# Shaping a minibinder against a BrnT family toxin

The binder covers a surface of the target, a BrnT family toxin, where helices, strands and loops set lysines and arginines around a few hydrophobic side chains. All structures and binding outcomes here are computed, not measured.

Target sequence: MESPKGFEWDGDKNRRNIEKHGIDFEDAVDIFDGPLLLYRSDRNNEERWIAIGKSNNHVIAVIFTWRNDIIRIISARSARKNEKESYRHASIGRPAKGKD

Starting minibinder, 94 residues: DISIEEAFESVYDALDKGESASTIRSRLEALVKAAKKLKLSKKQRENFDSASNELFYYLKLVAKGVDADALYFPIGFAVDYLDDDVDKIIAANQ

In silico complex, binder last:
């Protein structure tokens, strides 16, 4: 995964994400500084990613899209059971450039 | 009658707990019913239908014997899209 030049999000979406999932996007971006698992999904004309990583000793999933060199955060939630297991079993997490 | 938010949380909870495809499908049907009661923009309706139909498709495959673990990530993606769609619907109706 290439390093983003920054992060962006909708402020109201962040507020609702804190209410719903207990995760602030400001804290969620910390996962991009460490080992990650990345998954890609397509929907119509939109390509979305899920990054599984650790923040505040908690394994979380960050759903995002690329806007040029900027990561736009769509939501952040606790990782589901199988996502946590995949994260734990990865030898060393890598960005999308040939890493898992 | 339950709200679209409550209906979606019911789908999400069933997935998170690893409940059966039959259970998740029933919860998804309730969500679709709740969404039909709302005035949605064309884009909101298209996005909602796309995500919900995709989830129905994967649940159908599980019900026919496809290993749920093989479909775990596609199902999760569909639910994550639906989550965002429902969130936008709720925000627009406030």

The starting binder docks mainly through helix 4. Each candidate is built on and compared with the current lead, initially this starting design. Substitutions are always in the binder.

## 1. Positions 8, 15, 84 and 87

With F to L at position 8, L to M at position 15, and D to E at positions 84 and 87, predicted engagement of the target wanes. In the lead, F8 grazes target K20 and L15 rests against target R80. On helix 4, D84 forms salt bridges with target K13 and R48, and D87 with target K13 and R16. Glutamate keeps the charge but may overreach these partners, though the candidate has no reliable pose to inspect. The starting design stays.

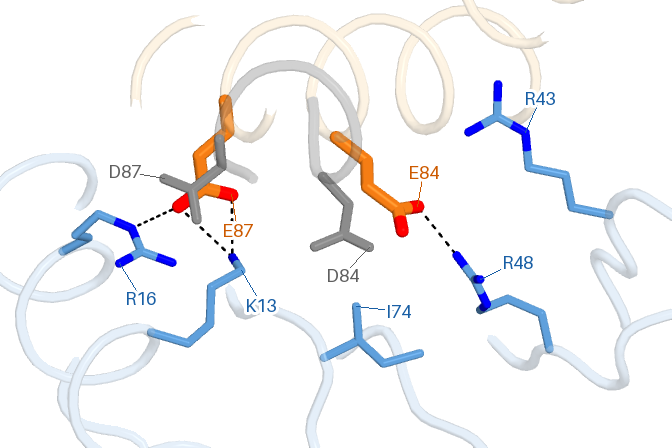
D to E at positions 84 and 87, with old side chains gray, new ones orange, and target K13, R16, R43, R48 and I74 blue. Only one of the repeated predictions is pictured each time, with dashes for its possible hydrogen bonds; the text follows the consensus of the predictions, so the two can differ.

## 2. Positions 73 and 91

F to L at position 73 and A to D at position 91 give a predicted interface better than the current lead's. L73 keeps the packing against target Y39 but loses target E83. Farther along helix 4, D91 turns a glancing contact with target R16 into a salt bridge, and binder D87 gains one with target K20. Better charge pairing may explain the gain, although neither substitution is isolated. Both carry forward.

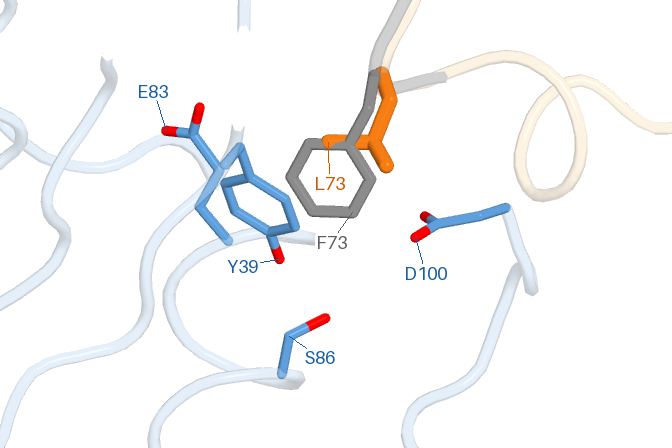
F to L at position 73, with target Y39, E83 and S86.

## 3. Position 72

The binder with Y to A at position 72 is expected to bind more avidly than the current lead. This helix 4 tyrosine touches target N82 and hydrogen-bonds to target S86, whereas alanine keeps only the first contact. The contacts do not explain the gain, though a small side chain may let the helix settle more easily. A72 joins the lead.

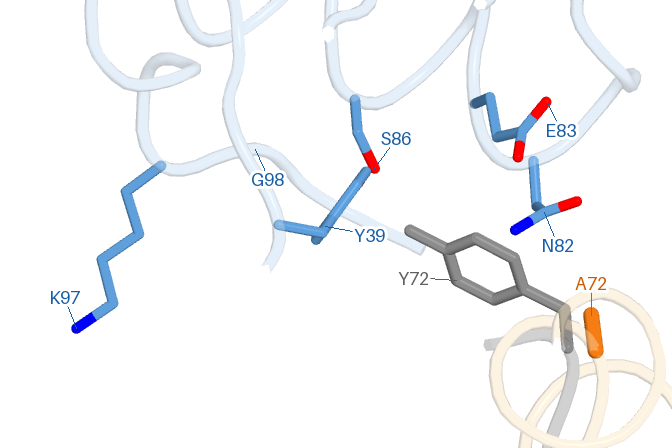
Y to A at position 72, with target Y39, N82, E83 and S86.

## 4. Positions 47, 68, 72 and 87

Under N to R at position 47, A to G at position 68, A to F at position 72 and D to E at position 87, the modelled interface becomes much weaker. In the lead, N47 on helix 3 hydrogen-bonds to target R43 and N44, A68 has no steady partner, and D87 pairs with target K13, R16 and K20. The candidate cannot be placed with confidence. Disturbed polar contacts or renewed bulk beside target N82 could be responsible. Nothing is kept.

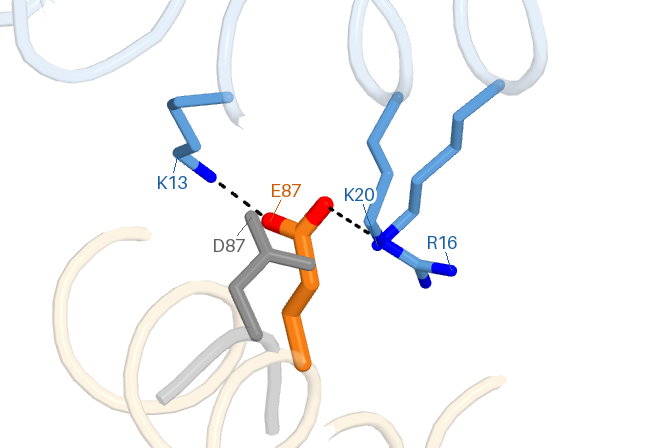
D to E at position 87, with target K13, R16 and K20.

## 5. Positions 12 and 77

The model suggests that Y to E at position 12 with F to D at position 77 leaves affinity lower than before. On helix 1, Y12 lies against target H21, which E12 only brushes. On helix 4, F77 covers target Y39, S41 and I50, while D77 offers just a hydrogen bond to that serine. Acids probably replace this aromatic packing poorly, even on a basic target. The lead stands.

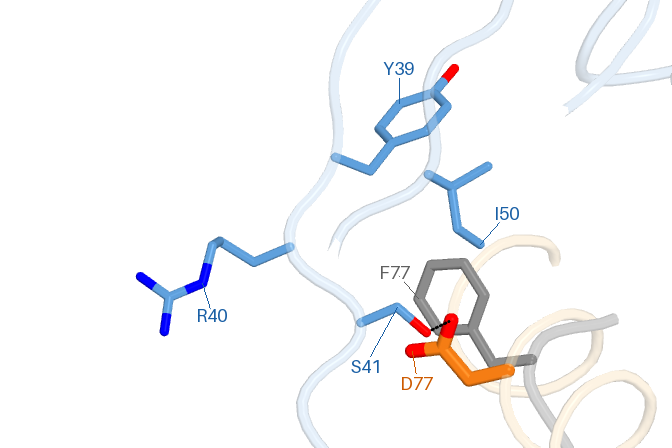
F to D at position 77, with target Y39, R40, S41 and I50.

## 6. Positions 12, 76, 83 and 91

With Y to W at position 12, G to E at position 76, D to E at position 83 and D to W at position 91, predicted binding worsens sharply. Binder W12 and E83 retain the old partners, but W91 trades the salt bridge with target R16 for packing. E76 pairs with target R77 and R80 yet sits near the like-charged target E83, and binder D80 loses its bridge to target R80. The new acid may be competing with an established one. The candidate is dropped.

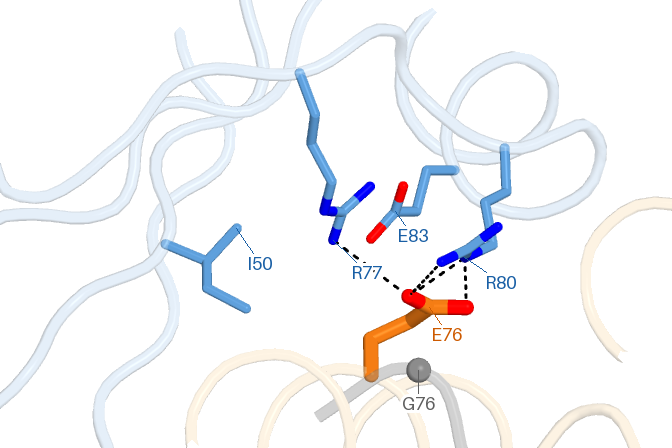
G to E at position 76, with target I50, R77, R80 and E83.

## 7. Positions 47 and 83

With N to S at position 47 and D to T at position 83, computed engagement falls steeply, and no trustworthy pose emerges. The lead's D83 forms a salt bridge with target K20 and a hydrogen bond with target H21. Threonine lacks the charge and suits helices less well, while serine may not reach target N44 as N47 does. Either could matter, and neither is kept.

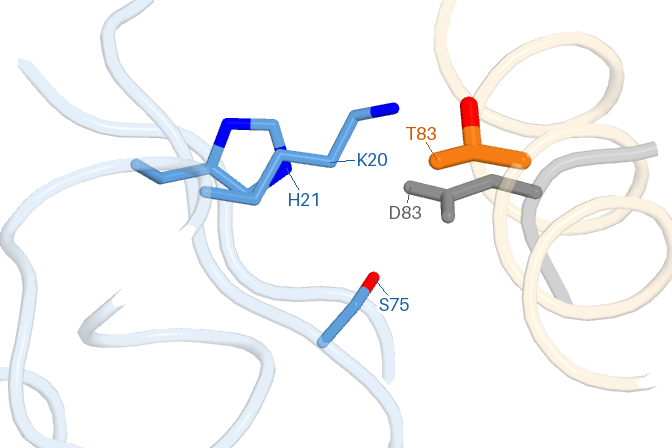
D to T at position 83, with target K20, H21 and S75.

## 8. Positions 15, 47, 84 and 87

L to I at position 15, N to S at position 47, D to P at position 84 and D to S at position 87 give a predicted interface far worse than the current lead's. Both acids that pair with target K13 disappear, and proline probably distorts helix 4. Contacts with target R80 and N44 may also suffer, but the docking is too uncertain to tell. The lead is unchanged.

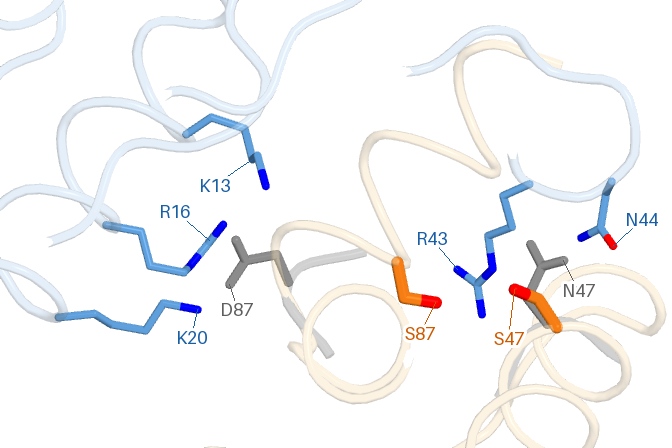
D to S at position 87 and N to S at position 47, laid onto the earlier design's pose, with target K13, R16, K20, R43 and N44.

## 9. Positions 72 and 87

The binder with A to V at position 72 and D to S at position 87 is expected to bind far less avidly than the current lead, and its placement is unresolved. Serine cannot replace the salt bridges from D87 to target K13, R16 and K20. That loss is a plausible cause, although branched valine may also fit poorly beside target N82. Both are discarded.

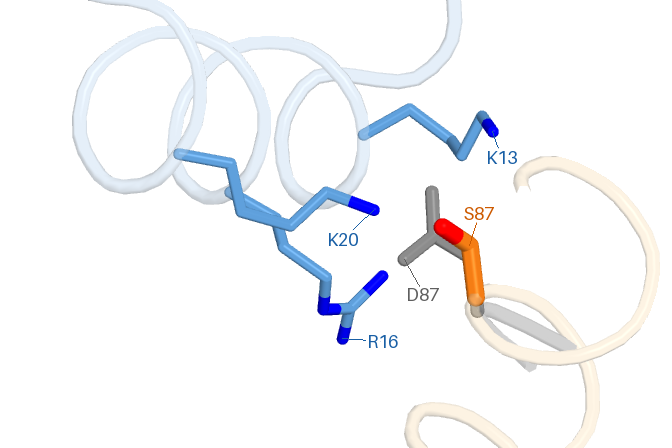
D to S at position 87, laid onto the earlier design's pose, with target K13, R16 and K20.

## 10. Positions 47, 51, 77 and 81

Under N to E at position 47, A to D at position 51, F to D at position 77 and Y to W at position 81, the modelled interface weakens greatly. Binder D51, E54 and D77 all gain salt bridges to target R43, and W81 spreads across that loop. However, the hydrogen bonds of N47 and the packing of F77 vanish, L73 leaves target Y39, and D85 loses target R43. Crowding acids around one arginine apparently cannot repay these losses. The lead stays.

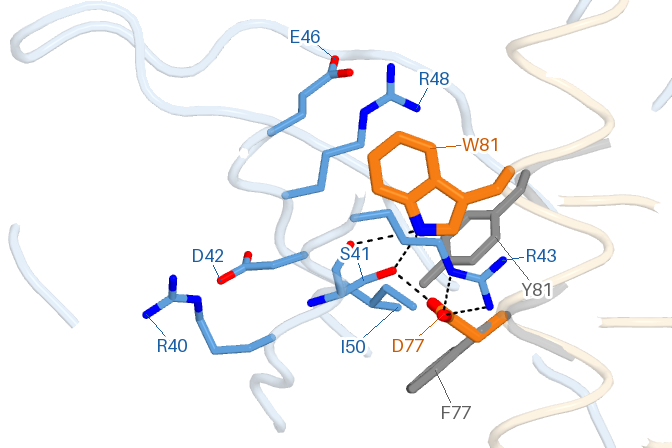
Y to W at position 81 and F to D at position 77, with target S41, D42, R43, E46, R48 and I50.

## 11. Positions 5, 9, 16 and 73

The model suggests that E to D at position 5, E to L at position 9, D to N at position 16 and L to Y at position 73 together raise affinity. The three helix 1 positions previously lacked steady contacts. Now L9 lies against target K20 and N16 grazes target R80, while D5 remains free.

Where L73 met only target Y39, Y73 packs against target Y39, N82 and E83 and hydrogen-bonds to target Y39, S86 and the N82 backbone. A ring with a hydroxyl seems well suited to this partly polar patch, though its contribution is not isolated. All four substitutions carry forward.

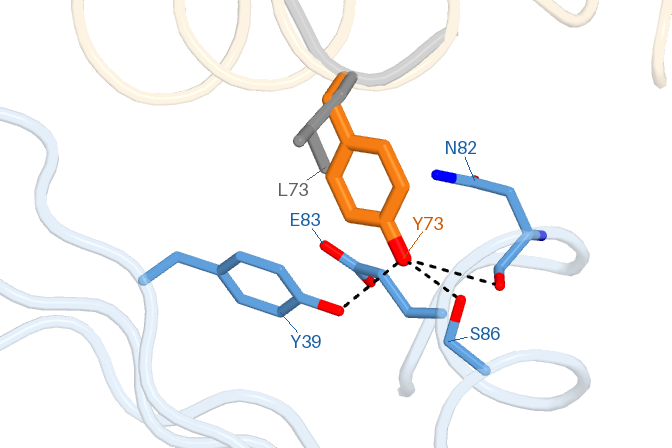
L to Y at position 73, with target Y39, N82, E83 and S86.

## 12. Position 54

With E to Q at position 54, predicted binding roughly holds. Neither side chain on helix 3 makes a lasting target contact, which probably explains why the charge matters little. The lead keeps E54.

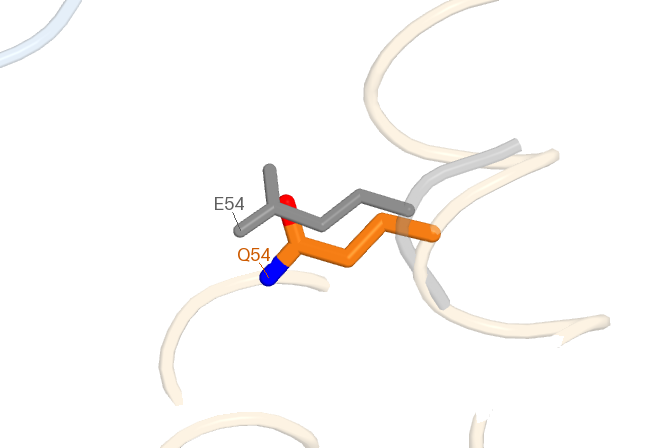
E to Q at position 54, with no target residue near enough to draw.

## 13. Positions 9, 12, 73 and 91

With L to E at position 9, Y to E at position 12, Y to F at position 73 and D to A at position 91, computed engagement declines. E9 leaves target K20, and E12 exchanges target H21 for a salt bridge with target R80. F73 retains some packing but none of the tyrosine's hydrogen bonds, and A91 gives up the bridge to target R16. These losses seem to outweigh the new charge pair. None is adopted.

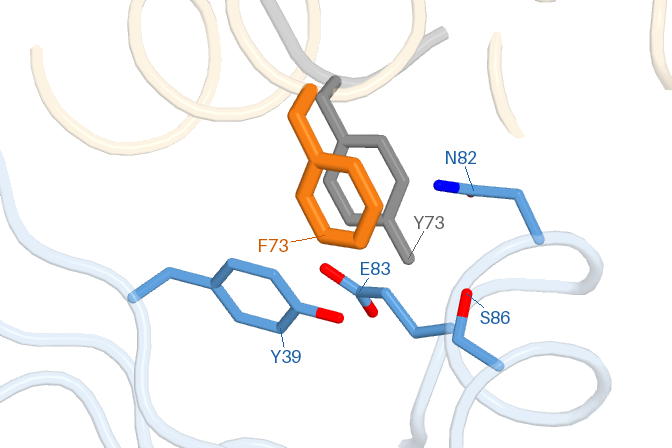
Y to F at position 73, with target Y39, N82, E83 and S86.

## 14. Position 81

The binder with Y to F at position 81 is expected to bind about as avidly as the current lead. Y81 on helix 4 hydrogen-bonds to target S41 and the D42 backbone and leans on target R43. F81 loses those bonds but packs against target S41, R43 and R48, suggesting that the ring is sufficient. The lead retains Y81.

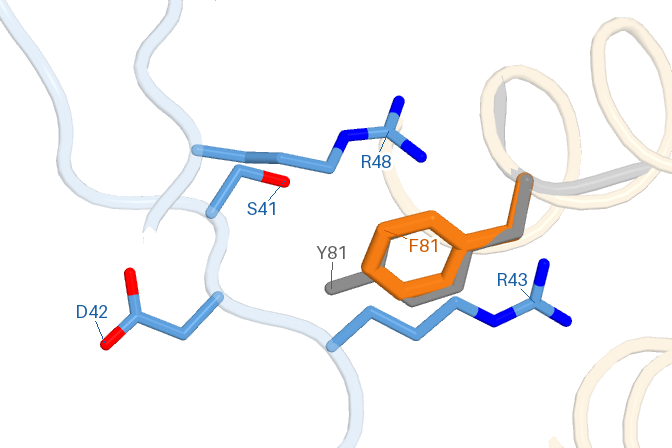
Y to F at position 81, with target S41, D42, R43 and R48.

## 15. Position 76

Under G to A at position 76, the modelled interface becomes weaker. The glycine backbone hydrogen-bonds to target R80, whereas alanine merely brushes target I50, R77, R80 and E83. Despite some new contacts elsewhere, binder D80 loses its bridge to target R80, and Y73 its bond to target S86. Even a methyl group may obstruct the close approach of helix 4. G76 stays.

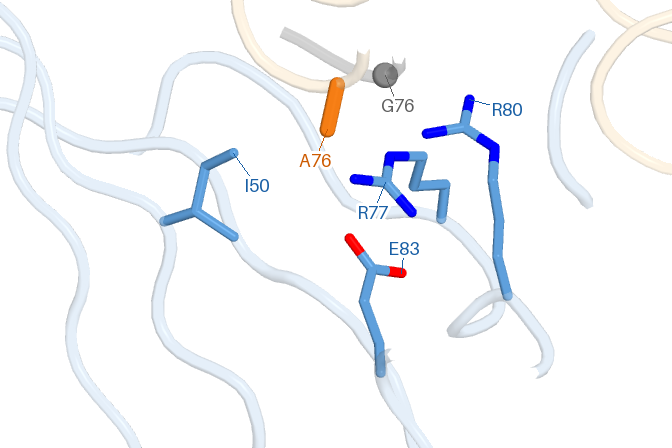
G to A at position 76, with target I50, R77, R80 and E83.

## 16. Positions 73 and 77

The model suggests that Y to D at position 73 with F to D at position 77 leaves affinity far lower. The network around Y73 shrinks to a hydrogen bond with target N82, and D77 hardly reaches target I50, where F77 packed. Binder L15 and A72 lose their packing too. Short, charged groups probably cannot fill the space these rings occupy. The lead stands.

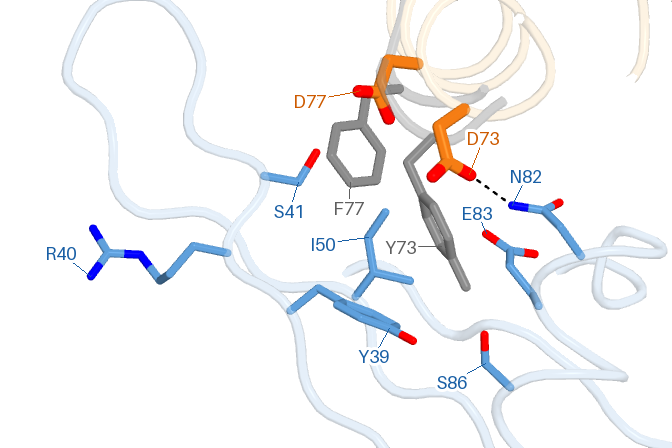
Y to D at position 73 and F to D at position 77, with target Y39, S41, I50, N82, E83 and S86.

## 17. Position 9

With L to W at position 9, predicted binding worsens. Both helix 1 side chains rest against target K20, so the contacts offer no explanation. Tryptophan may simply be too bulky here. L9 is retained.

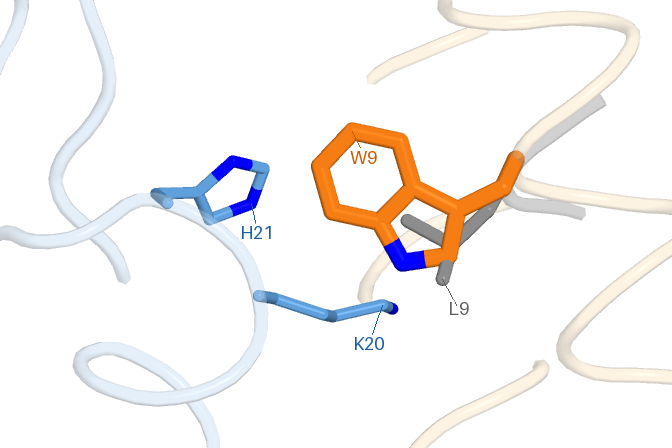
L to W at position 9, with target K20 and H21.

## 18. Position 80

With D to G at position 80, computed engagement drops sharply, leaving no dependable pose. In the lead, D80 bridges target R77 and R80 from the middle of helix 4. Glycine removes that charge and may also loosen the helix, so the loss could be both electrostatic and structural. D80 stays.

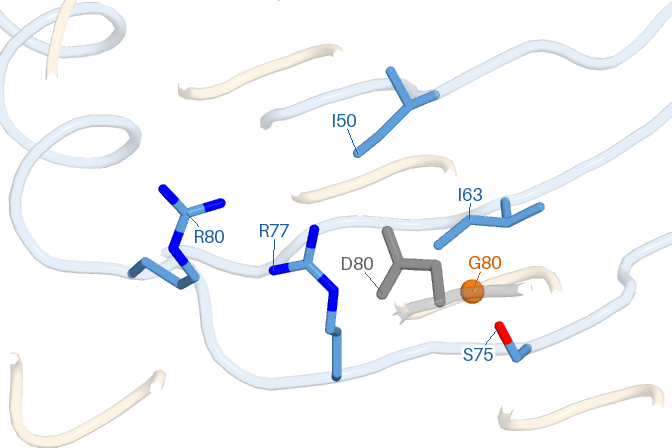
D to G at position 80, with target I50, I63, S75, R77 and R80.

## The final design

The best design is candidate 11, which includes the gains of candidates 2 and 3. It has a confidently modelled interface and is predicted to bind far better than the start, from which it differs by D5, L9, N16, A72, Y73 and D91.

Final sequence: DISIDEAFLSVYDALNKGESASTIRSRLEALVKAAKKLKLSKKQRENFDSASNELFYYLKLVAKGVDADALAYPIGFAVDYLDDDVDKIIDANQ

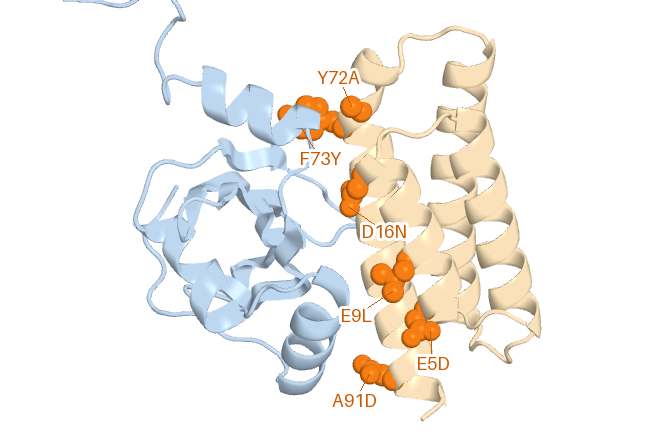
The whole final complex, with the target pale blue, the binder pale orange and side chains that differ from the start as orange spheres.

## What this target wants

The predictions favor a run of aspartates along binder helix 4. D80 pairs with target R77 and R80, D83 with target K20, D84 with target K13 and R48, D85 with target R43, D87 with target K13, R16 and K20, and D91 with target R16. Only D80 is tested alone, but every candidate altering position 83, 84 or 87 fares worse, even with glutamate.

They also favor rings on that helix: a hydrogen-bonding tyrosine at 73, phenylalanine at 77 against target I50, and either of the two at 81. Small residues belong beside them, alanine at 72 and glycine at 76. Supporting contacts come from L9 against target K20, Y12 against target H21, L15 against target R80, and the polar N47 beside target R43 and N44.

The predictions argue against adding a side chain at 76, tryptophan at 9, helix-breaking residues in place of the aspartates, and acids in place of the interface rings. Basic as this surface is, new salt bridges do not appear to compensate for lost packing.